# Designing a minibinder against a bacterial antitoxin

A single tryptophan sits in this binding site, its broad ring accompanied by phenylalanine, methionine and isoleucine, with charged arginines nearby. It belongs to the target, a putative toxin-antitoxin system antitoxin component (TIGR02293 family) from Gammaproteobacteria.

Target sequence, possibly one domain of the protein: MATKYSIEPDAKLASLAKDMFHGDDEGARRWLKSPARQFNGESPVEHAQTEQGAREVEALIGRIRHGVLS

Starting minibinder, 93 residues: PSNLTLKEILKLIKEIEKIIKKVQKILKKAKKLLPGSKEVKRFIKNMKAQKVALKPIEEMSEEQIKLLFPVFLKQFLIVVERIFRFIEKKILN

A model of the two together, with the target as the first chain:
Amino acid sequence: MATKYSIEPDAKLASLAKDMFHGDDEGARRWLKSPARQFNGESPVEHAQTEQGAREVEALIGRIRHGVLS
Amino acid sequence: PSNLTLKEILKLIKEIEKIIKKVQKILKKAKKLLPGSKEVKRFIKNMKAQKVALKPIEEMSEEQIKLLFPVFLKQFLIVVERIFRFIEKKILN
Repeated sequence: MATKYSIEPDAKLASLAKDMFHGDDEGARRWLKSPARQFNGESPVEHAQTEQGAREVEALIGRIRHGVLS
Repeated sequence: PSNLTLKEILKLIKEIEKIIKKVQKILKKAKKLLPGSKEVKRFIKNMKAQKVALKPIEEMSEEQIKLLFPVFLKQFLIVVERIFRFIEKKILN
């Protein structure tokens, strides 16, 4: 479906990751585009191209957000 | 500083896990001494949240860990400082 060379996060995912990084959009986007071991080498944005994958990425962010937000 | 190696970060994560366990024990005692304290309840929630966040961070790729660990560490130190200042003020004095 998304056969484009660069996959961008949708607005919801981008916002969640930005919150996790305390508003650092650049750091959050680098994180979202980095290959991840827990996703078998896919980046979070690549993994989120399926509905189930998106839920898994959001759950991961949710667990981390509670530990990095005050 | 911000140029820590992966090995150093993973070692720090293990030390943080030990510190979390010690702080959780202190908060359990604080809860017995101040049973209704909103602050103690919040600190218990904060420590649990930080404990839950460590495992997924440890399992990330090197680049992801290097991006996110400093954010986690900064917040962890702030929370721990708040807890110890509270304990000193409300329990030891």

The binder meets the target with its second and third helices and the loop between them. All structures here are predictions, and every change in binding is a computer's assessment of them, not a measurement. Each mutant is made from the working design, the best so far, and compared with it.

## Mutant 1

The substitutions are Ser61 to Gly, Leu67 to Glu and Phe72 to Tyr. In the binder's loop, Ser61 hydrogen-bonds to the backbone of target Pro35. On helix 3, Leu67 lies against target Phe21, Arg30 and Trp31, and Phe72 against target Val68.

This mutant ranks far lower, and no reliable complex is predicted. A carboxylate is costly to bury beside aromatic rings, which makes position 67 a suspect, though the other changes may contribute.

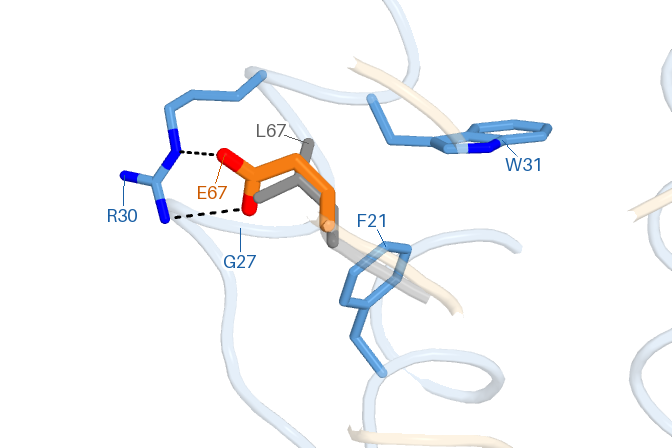
Leu67 to Glu, with the old side chain gray, the new one orange, and target Phe21, Gly27, Arg30 and Trp31 blue. In every panel, a dashed line is a polar contact in that particular model; the text follows the consensus of the predictions, so the two can differ.

## Mutant 2

Ala53 to Lys and Glu59 to Phe alter helix 2, while Leu68 to Arg alters helix 3. Ala53 touches target Ile64, Glu59 grazes target Arg37 and Gln38, and Leu68 nestles among target Met20, Phe21 and Ile64.

The combination is predicted to bind far worse, and its placement is uncertain. Positive charges at 53 and 68 probably suit this oily patch poorly.

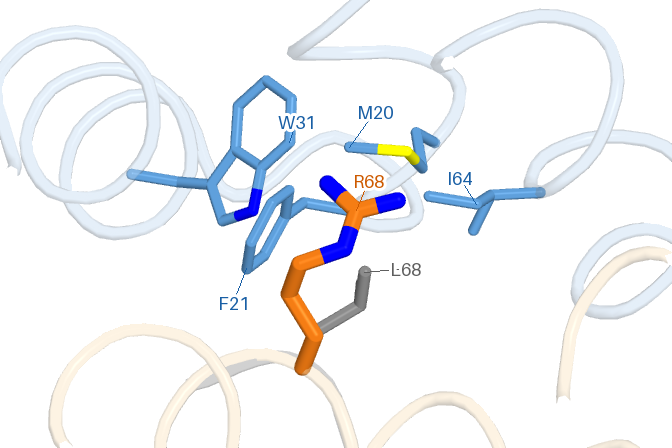
Leu68 to Arg, overlaid on the earlier design's pose, with target Met20, Phe21, Trp31 and Ile64.

## Mutant 3

Leu67 to Ala and Leu68 to Ala shorten neighbouring leucines that together cover target Met20, Phe21, Arg30, Trp31 and Ile64.

In silico the pair underperforms badly, leaving no dependable binding geometry. No charge is added and alanine favors helices, so lost hydrophobic packing is the likely cause. How the loss divides between the leucines is unknown.

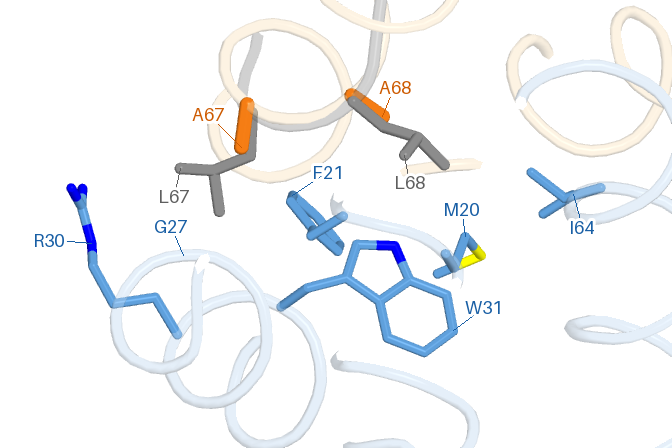
Leu67 to Ala and Leu68 to Ala, overlaid on the earlier pose, near target Met20, Phe21, Trp31 and Ile64.

## Mutant 4

Here Ser61 to Ile accompanies Leu67 to Val and Gln75 to Ile. The serine bonds to target Pro35, the leucine meets the target's aromatic pair, Phe21 and Trp31, and the glutamine rests on target Val68.

The result ranks far lower and cannot be placed with confidence. Valine is hydrophobic but shorter than leucine and may not reach the rings. Isoleucine at 61 also lacks serine's hydrogen-bonding hydroxyl.

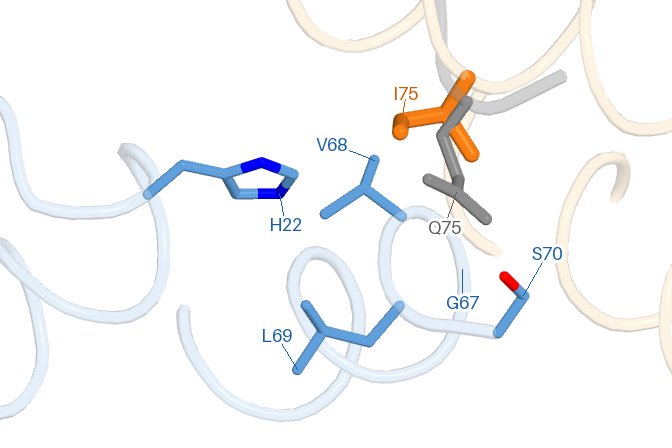
Gln75 to Ile beside target His22, Val68, Leu69 and Ser70.

## Mutant 5

Pro56 to Glu, Met60 to Phe and Glu63 to Leu span the binder's turn between helices. Pro56 touches target Leu60 and Ile64, and Met60 lies on target Trp31 and Ile64. Glu63 makes a salt bridge with target Arg30 and a hydrogen bond to target Ser34.

Predicted binding is far worse, with no trustworthy arrangement of the chains. The polarity seems mismatched twice, with a charge facing hydrocarbon at 56 and hydrocarbon facing polar partners at 63.

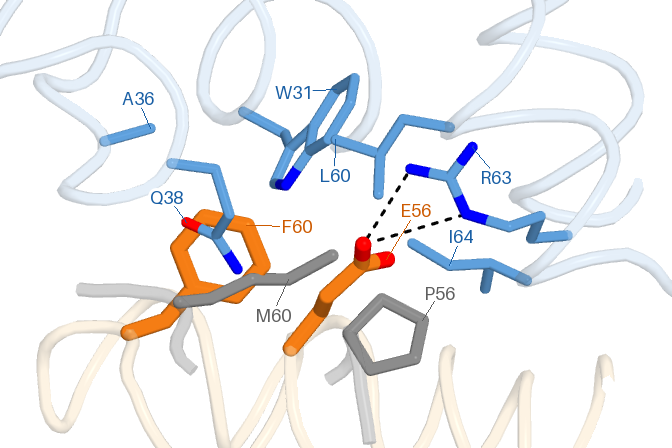
Met60 to Phe and Pro56 to Glu near target Trp31, Leu60 and Ile64.

## Mutant 6

Ala49 to Leu, Ala53 to Tyr and Leu67 to Phe all add bulk. The alanines touch target His66 and Ile64 respectively, while the leucine sits against the target's aromatic pair.

This set underperforms by a wide margin in silico, and its docking is unresolved. Larger side chains may prop apart surfaces that already fit closely.

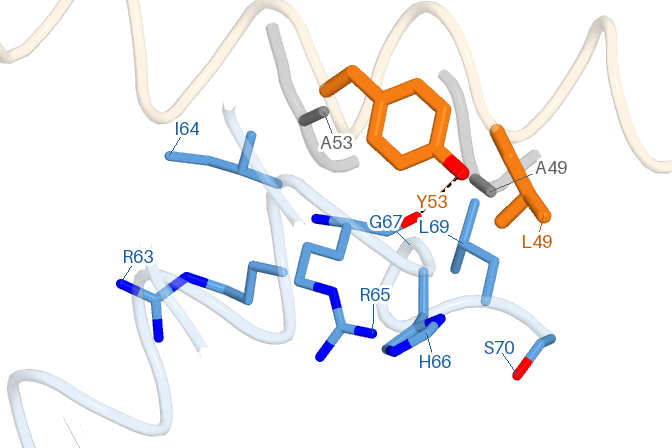
Ala53 to Tyr and Ala49 to Leu along target Arg63, Ile64, His66 and Gly67.

## Mutant 7

Gln50 to Met is paired with Leu68 to Phe. Gln50 touches target Gly67 and hydrogen-bonds to its backbone, and Leu68 contacts target Met20, Phe21 and Ile64.

The mutant ranks higher and becomes the working design. Phe68 keeps the leucine's partners and also reaches target Val68. Met50 stays against Gly67 without the hydrogen bond, and binder Met60 loses contact with target Ile64. The ring plausibly fills the hydrophobic patch more completely, although neither substitution is tested alone.

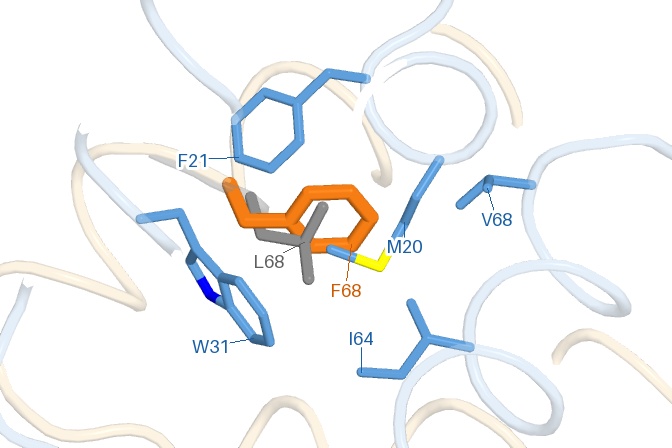
Leu68 to Phe among target Met20, Phe21, Trp31, Ile64 and Val68.

## Mutant 8

The changes are Glu63 to Ser and Leu67 to Ala. In the working design, Glu63 hydrogen-bonds to target Ser34, and Leu67 still covers target Phe21, Arg30 and Trp31.

This version is predicted to bind far worse and yields no convincing complex. Phe68 apparently cannot compensate for shortening both side chains.

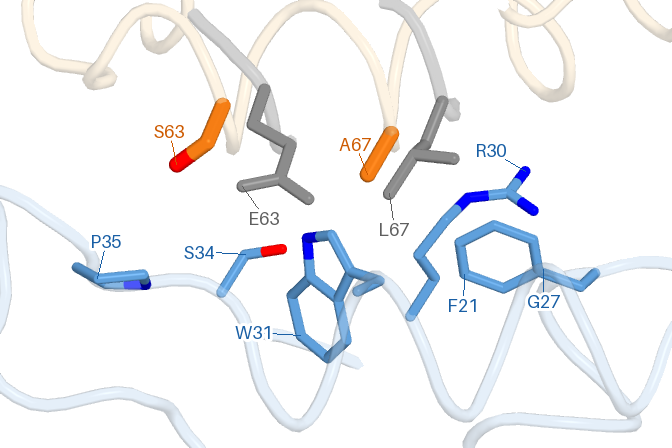
Leu67 to Ala and Glu63 to Ser opposite target Phe21, Arg30, Trp31 and Ser34.

## Mutant 9

Ser61 to Ala comes with Leu67 to Ile and Arg82 to Phe. Ser61 bonds to target Pro35, Leu67 leans on the target's aromatic pair, and Arg82 only brushes target Ser70.

The ranking falls far lower, with the binder's position undetermined. Isoleucine has leucine's atoms but branches nearer the backbone, so shape may matter at 67. Losing the serine hydroxyl is another possible cause.

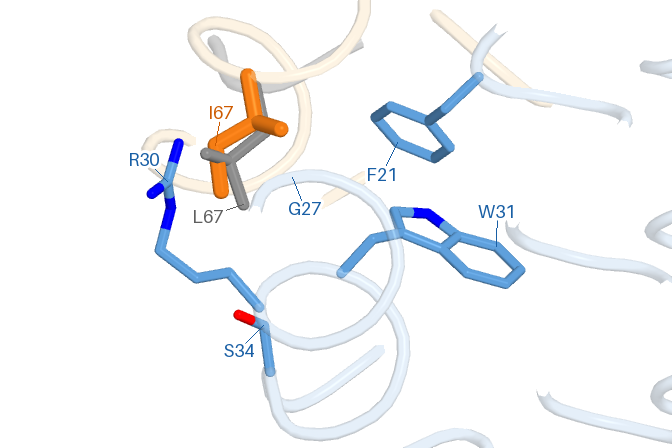
Leu67 to Ile beside target Phe21, Arg30 and Trp31.

## Mutant 10

This mutant combines Glu58 to Tyr, Leu67 to Asp and Val79 to Ile. The backbone of Glu58 hydrogen-bonds to target Arg37, Leu67 contacts target Phe21, Arg30 and Trp31, and Val79 skims target Ser70.

It underperforms heavily in silico. Asp67 forms a salt bridge with Arg30 but gives up the leucine's packing, Tyr58 only grazes Arg37, and Ile79 has no lasting partner. Binder Ser61 and Gln75 lose hydrogen bonds to the target backbone, and binder Gln64 leaves target Ala36. A salt bridge seems a poor exchange for covering the rings.

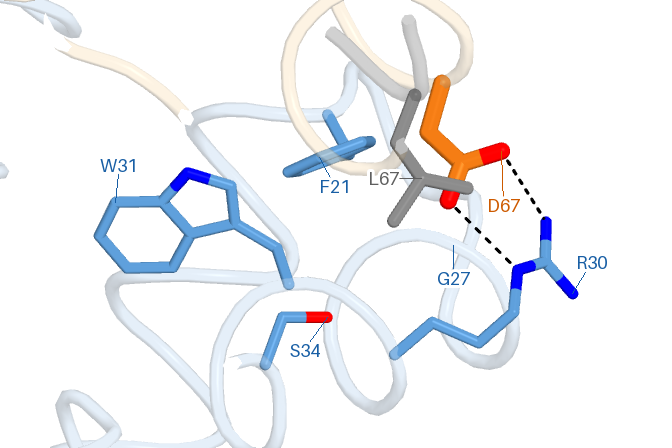
Leu67 to Asp with target Phe21, Arg30, Trp31 and Ser34.

## Mutant 11

Next come Glu59 to His and Val71 to Ala. Glu59 hydrogen-bonds through its backbone to target Arg37, while Val71 touches target Phe21 and His22.

Binding is predicted to be far worse, and no clear docking emerges. Alanine may leave a gap beside Phe21, and removing a negative charge near Arg37 could add to the cost.

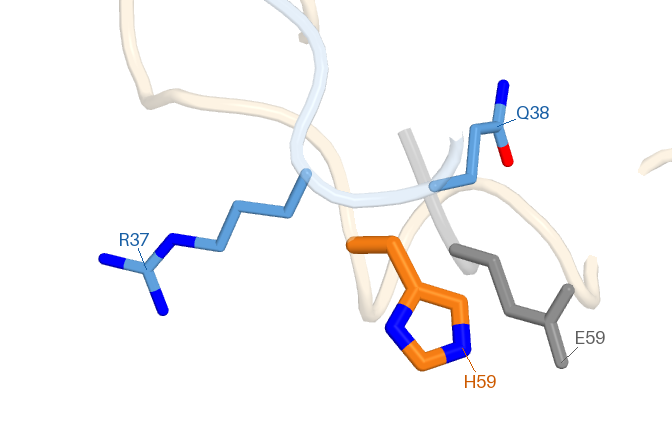
Glu59 to His near target Arg37 and Gln38.

## Mutant 12

Ala49 to Ser changes a residue touching target His66. Phe68 to Asn replaces the ring lying among target Met20, Phe21, Ile64 and Val68.

Together they rank far lower, without a credible bound structure. Asparagine is the likelier cause, since its small polar amide would shed water and find few hydrogen-bond partners in this patch.

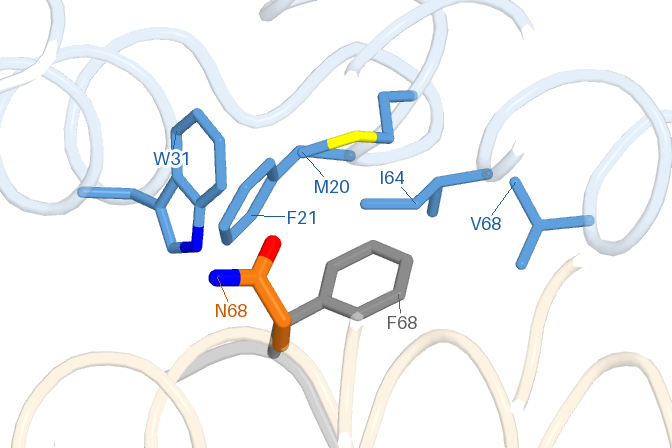
Phe68 to Asn, overlaid on the earlier pose, with target Met20, Phe21, Ile64 and Val68.

## Mutant 13

Ile65 to Lys and Leu73 to Phe both fall on helix 3. Neither original residue has a persistent contact with the target.

The mutant outperforms the working design in silico, and both substitutions are carried forward. The contacts do not explain why. Phe73 stays off the target, Lys65 approaches the like charge of target Arg37, and target Ser70 loses a contact with binder Asn46 and a hydrogen bond from binder Gln75.

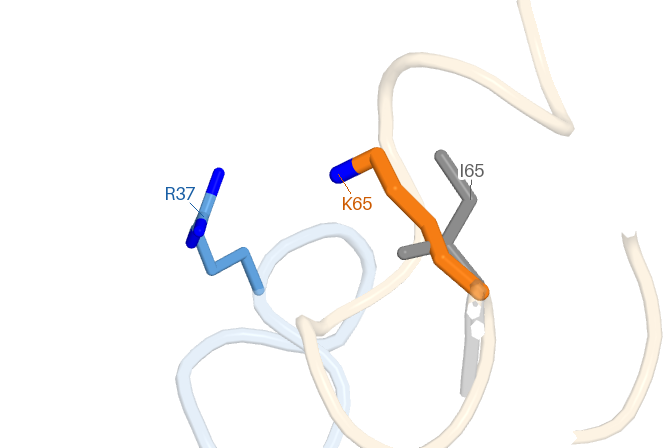
Ile65 to Lys with target Arg37.

## Mutant 14

Ala53 to Gly is joined by Phe68 to Met. Ala53 now lightly touches target Arg63, Ile64 and Gly67, and Phe68 spans the target's hydrophobic patch from Met20 to Val68.

This pair ranks far lower. Met68 keeps target Met20, Phe21 and Ile64 but misses Val68, while Gly53 skims target Arg63 and Ile64. Binder Met60 and Val71 pick up target Ile64 and Val68 respectively, evidently without compensating. The ring's breadth may be missed, and glycine may loosen helix 2.

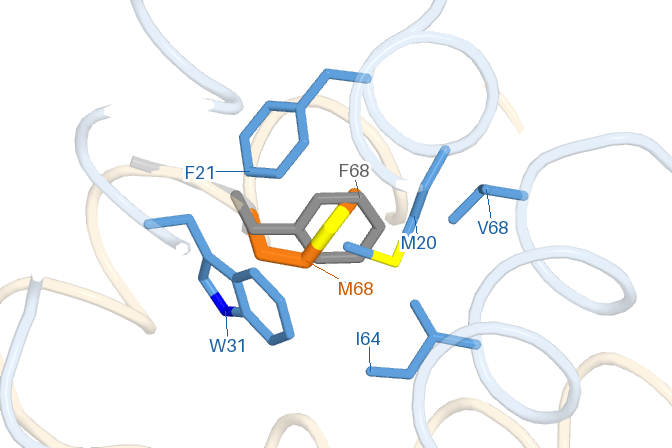
Phe68 to Met among target Met20, Phe21, Ile64 and Val68.

## Mutant 15

Val71 to Phe and Gln75 to Leu lie a helical turn apart. Val71 contacts target Phe21 and His22, and Gln75 contacts target His22 and Val68.

The prediction is for far worse binding. Phe71 touches His22 and Val68 but leaves Phe21, and Leu75 retains only Val68. Extra hydrophobicity seems not to make up for the altered fit.

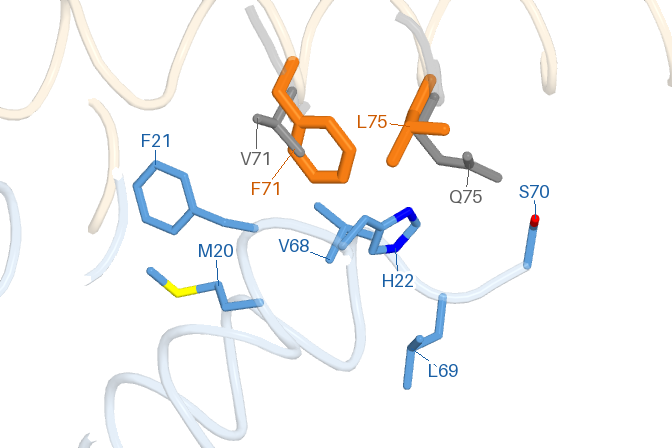
Val71 to Phe and Gln75 to Leu near target Phe21, His22 and Val68.

## Mutant 16

Glu63 to Lys reverses a charge, while Arg82 to Lys preserves one. Glu63 forms a salt bridge with target Arg30 and a hydrogen bond with target Ser34, and Arg82 just reaches target Ser70.

In silico this mutant underperforms severely and finds no settled placement. Repulsion between Lys63 and target Arg30 is a reasonable explanation, along with the loss of glutamate's polar contacts.

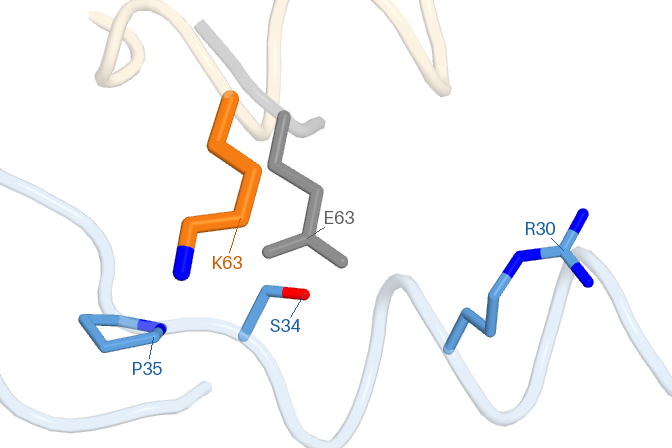
Glu63 to Lys beside target Arg30, Ser34 and Pro35.

## Mutant 17

Arg82 to Lys returns, now with Ala53 to Leu. Both original contacts are light, Arg82 with target Ser70 and Ala53 with target Arg63, Ile64 and Gly67.

The mutant ranks lower. Leu53 presses on Ile64 and Gly67, but binder Met50 loses Gly67, binder Pro56 loses target Leu60 and Ile64, and Lys82 makes no stable contact. The leucine may wedge helix 2 away. A complex is still predicted with Lys82, which points to Lys63 as the main problem in mutant 16.

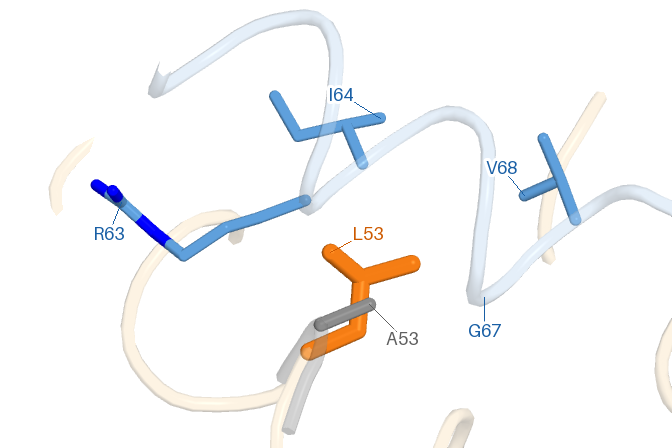
Ala53 to Leu against target Arg63, Ile64, Gly67 and Val68.

## Mutant 18

Asn46 to Glu, Glu58 to Lys and Val79 to Asn change residues that have no regular target partner in the working design.

This combination is predicted to bind better and is kept. The new side chains also lack steady contacts, but binder Gln75 gains target Leu69, while binder Met50 loses target Gly67. These shifts leave the improvement largely unexplained.

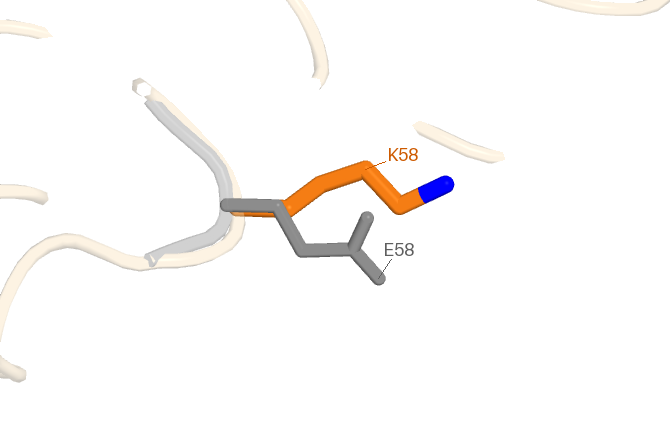
Glu58 to Lys, with no target residue near enough to draw.

## What the target wants

Mutant 18 is the best overall and ranks far higher than the start. It carries Asn46 to Glu, Gln50 to Met, Glu58 to Lys, Ile65 to Lys, Leu68 to Phe, Leu73 to Phe and Val79 to Asn.

Final sequence: PSNLTLKEILKLIKEIEKIIKKVQKILKKAKKLLPGSKEVKRFIKEMKAMKVALKPIKEMSEEQKKLFFPVFFKQFLINVERIFRFIEKKILN

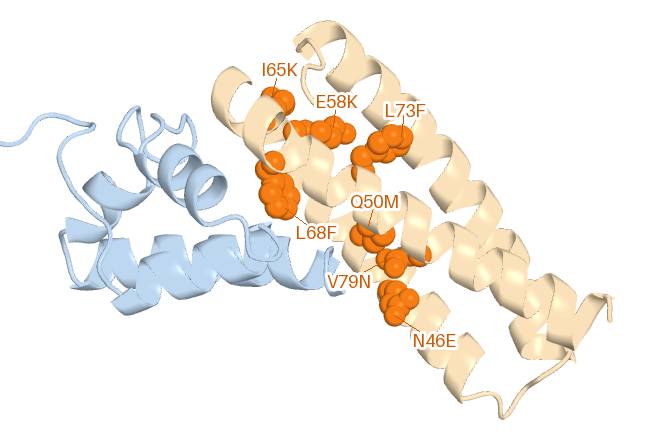
The final complex, with the target pale blue, the binder pale orange, and side chains that differ from the start as orange spheres.

The predictions favor a closely fitted hydrophobic face on binder helix 3. Leucine at 67 covers target Phe21, Arg30 and Trp31, and phenylalanine at 68 spans target Met20, Phe21, Ile64 and Val68. A compact valine at 71 meets target Phe21 and His22, while Phe72 rests on target Val68.

Around this core, the favored design keeps polar side chains. Binder Ser61 bonds to the backbone of target Pro35, Glu63 to target Ser34, Gln64 to the backbone of target Trp31 and Ser34, and Gln75 to that of target Leu69. On helix 2 it retains alanines at 49 and 53 and proline at 56, and the loop's Met60 lies on target Trp31.

The predictions argue against charging, shrinking or reshaping Leu67, placing small or polar residues at 68, removing the acid at 63, and adding bulk at 53. Because every mutant changes several residues at once, these preferences remain inferences about individual positions.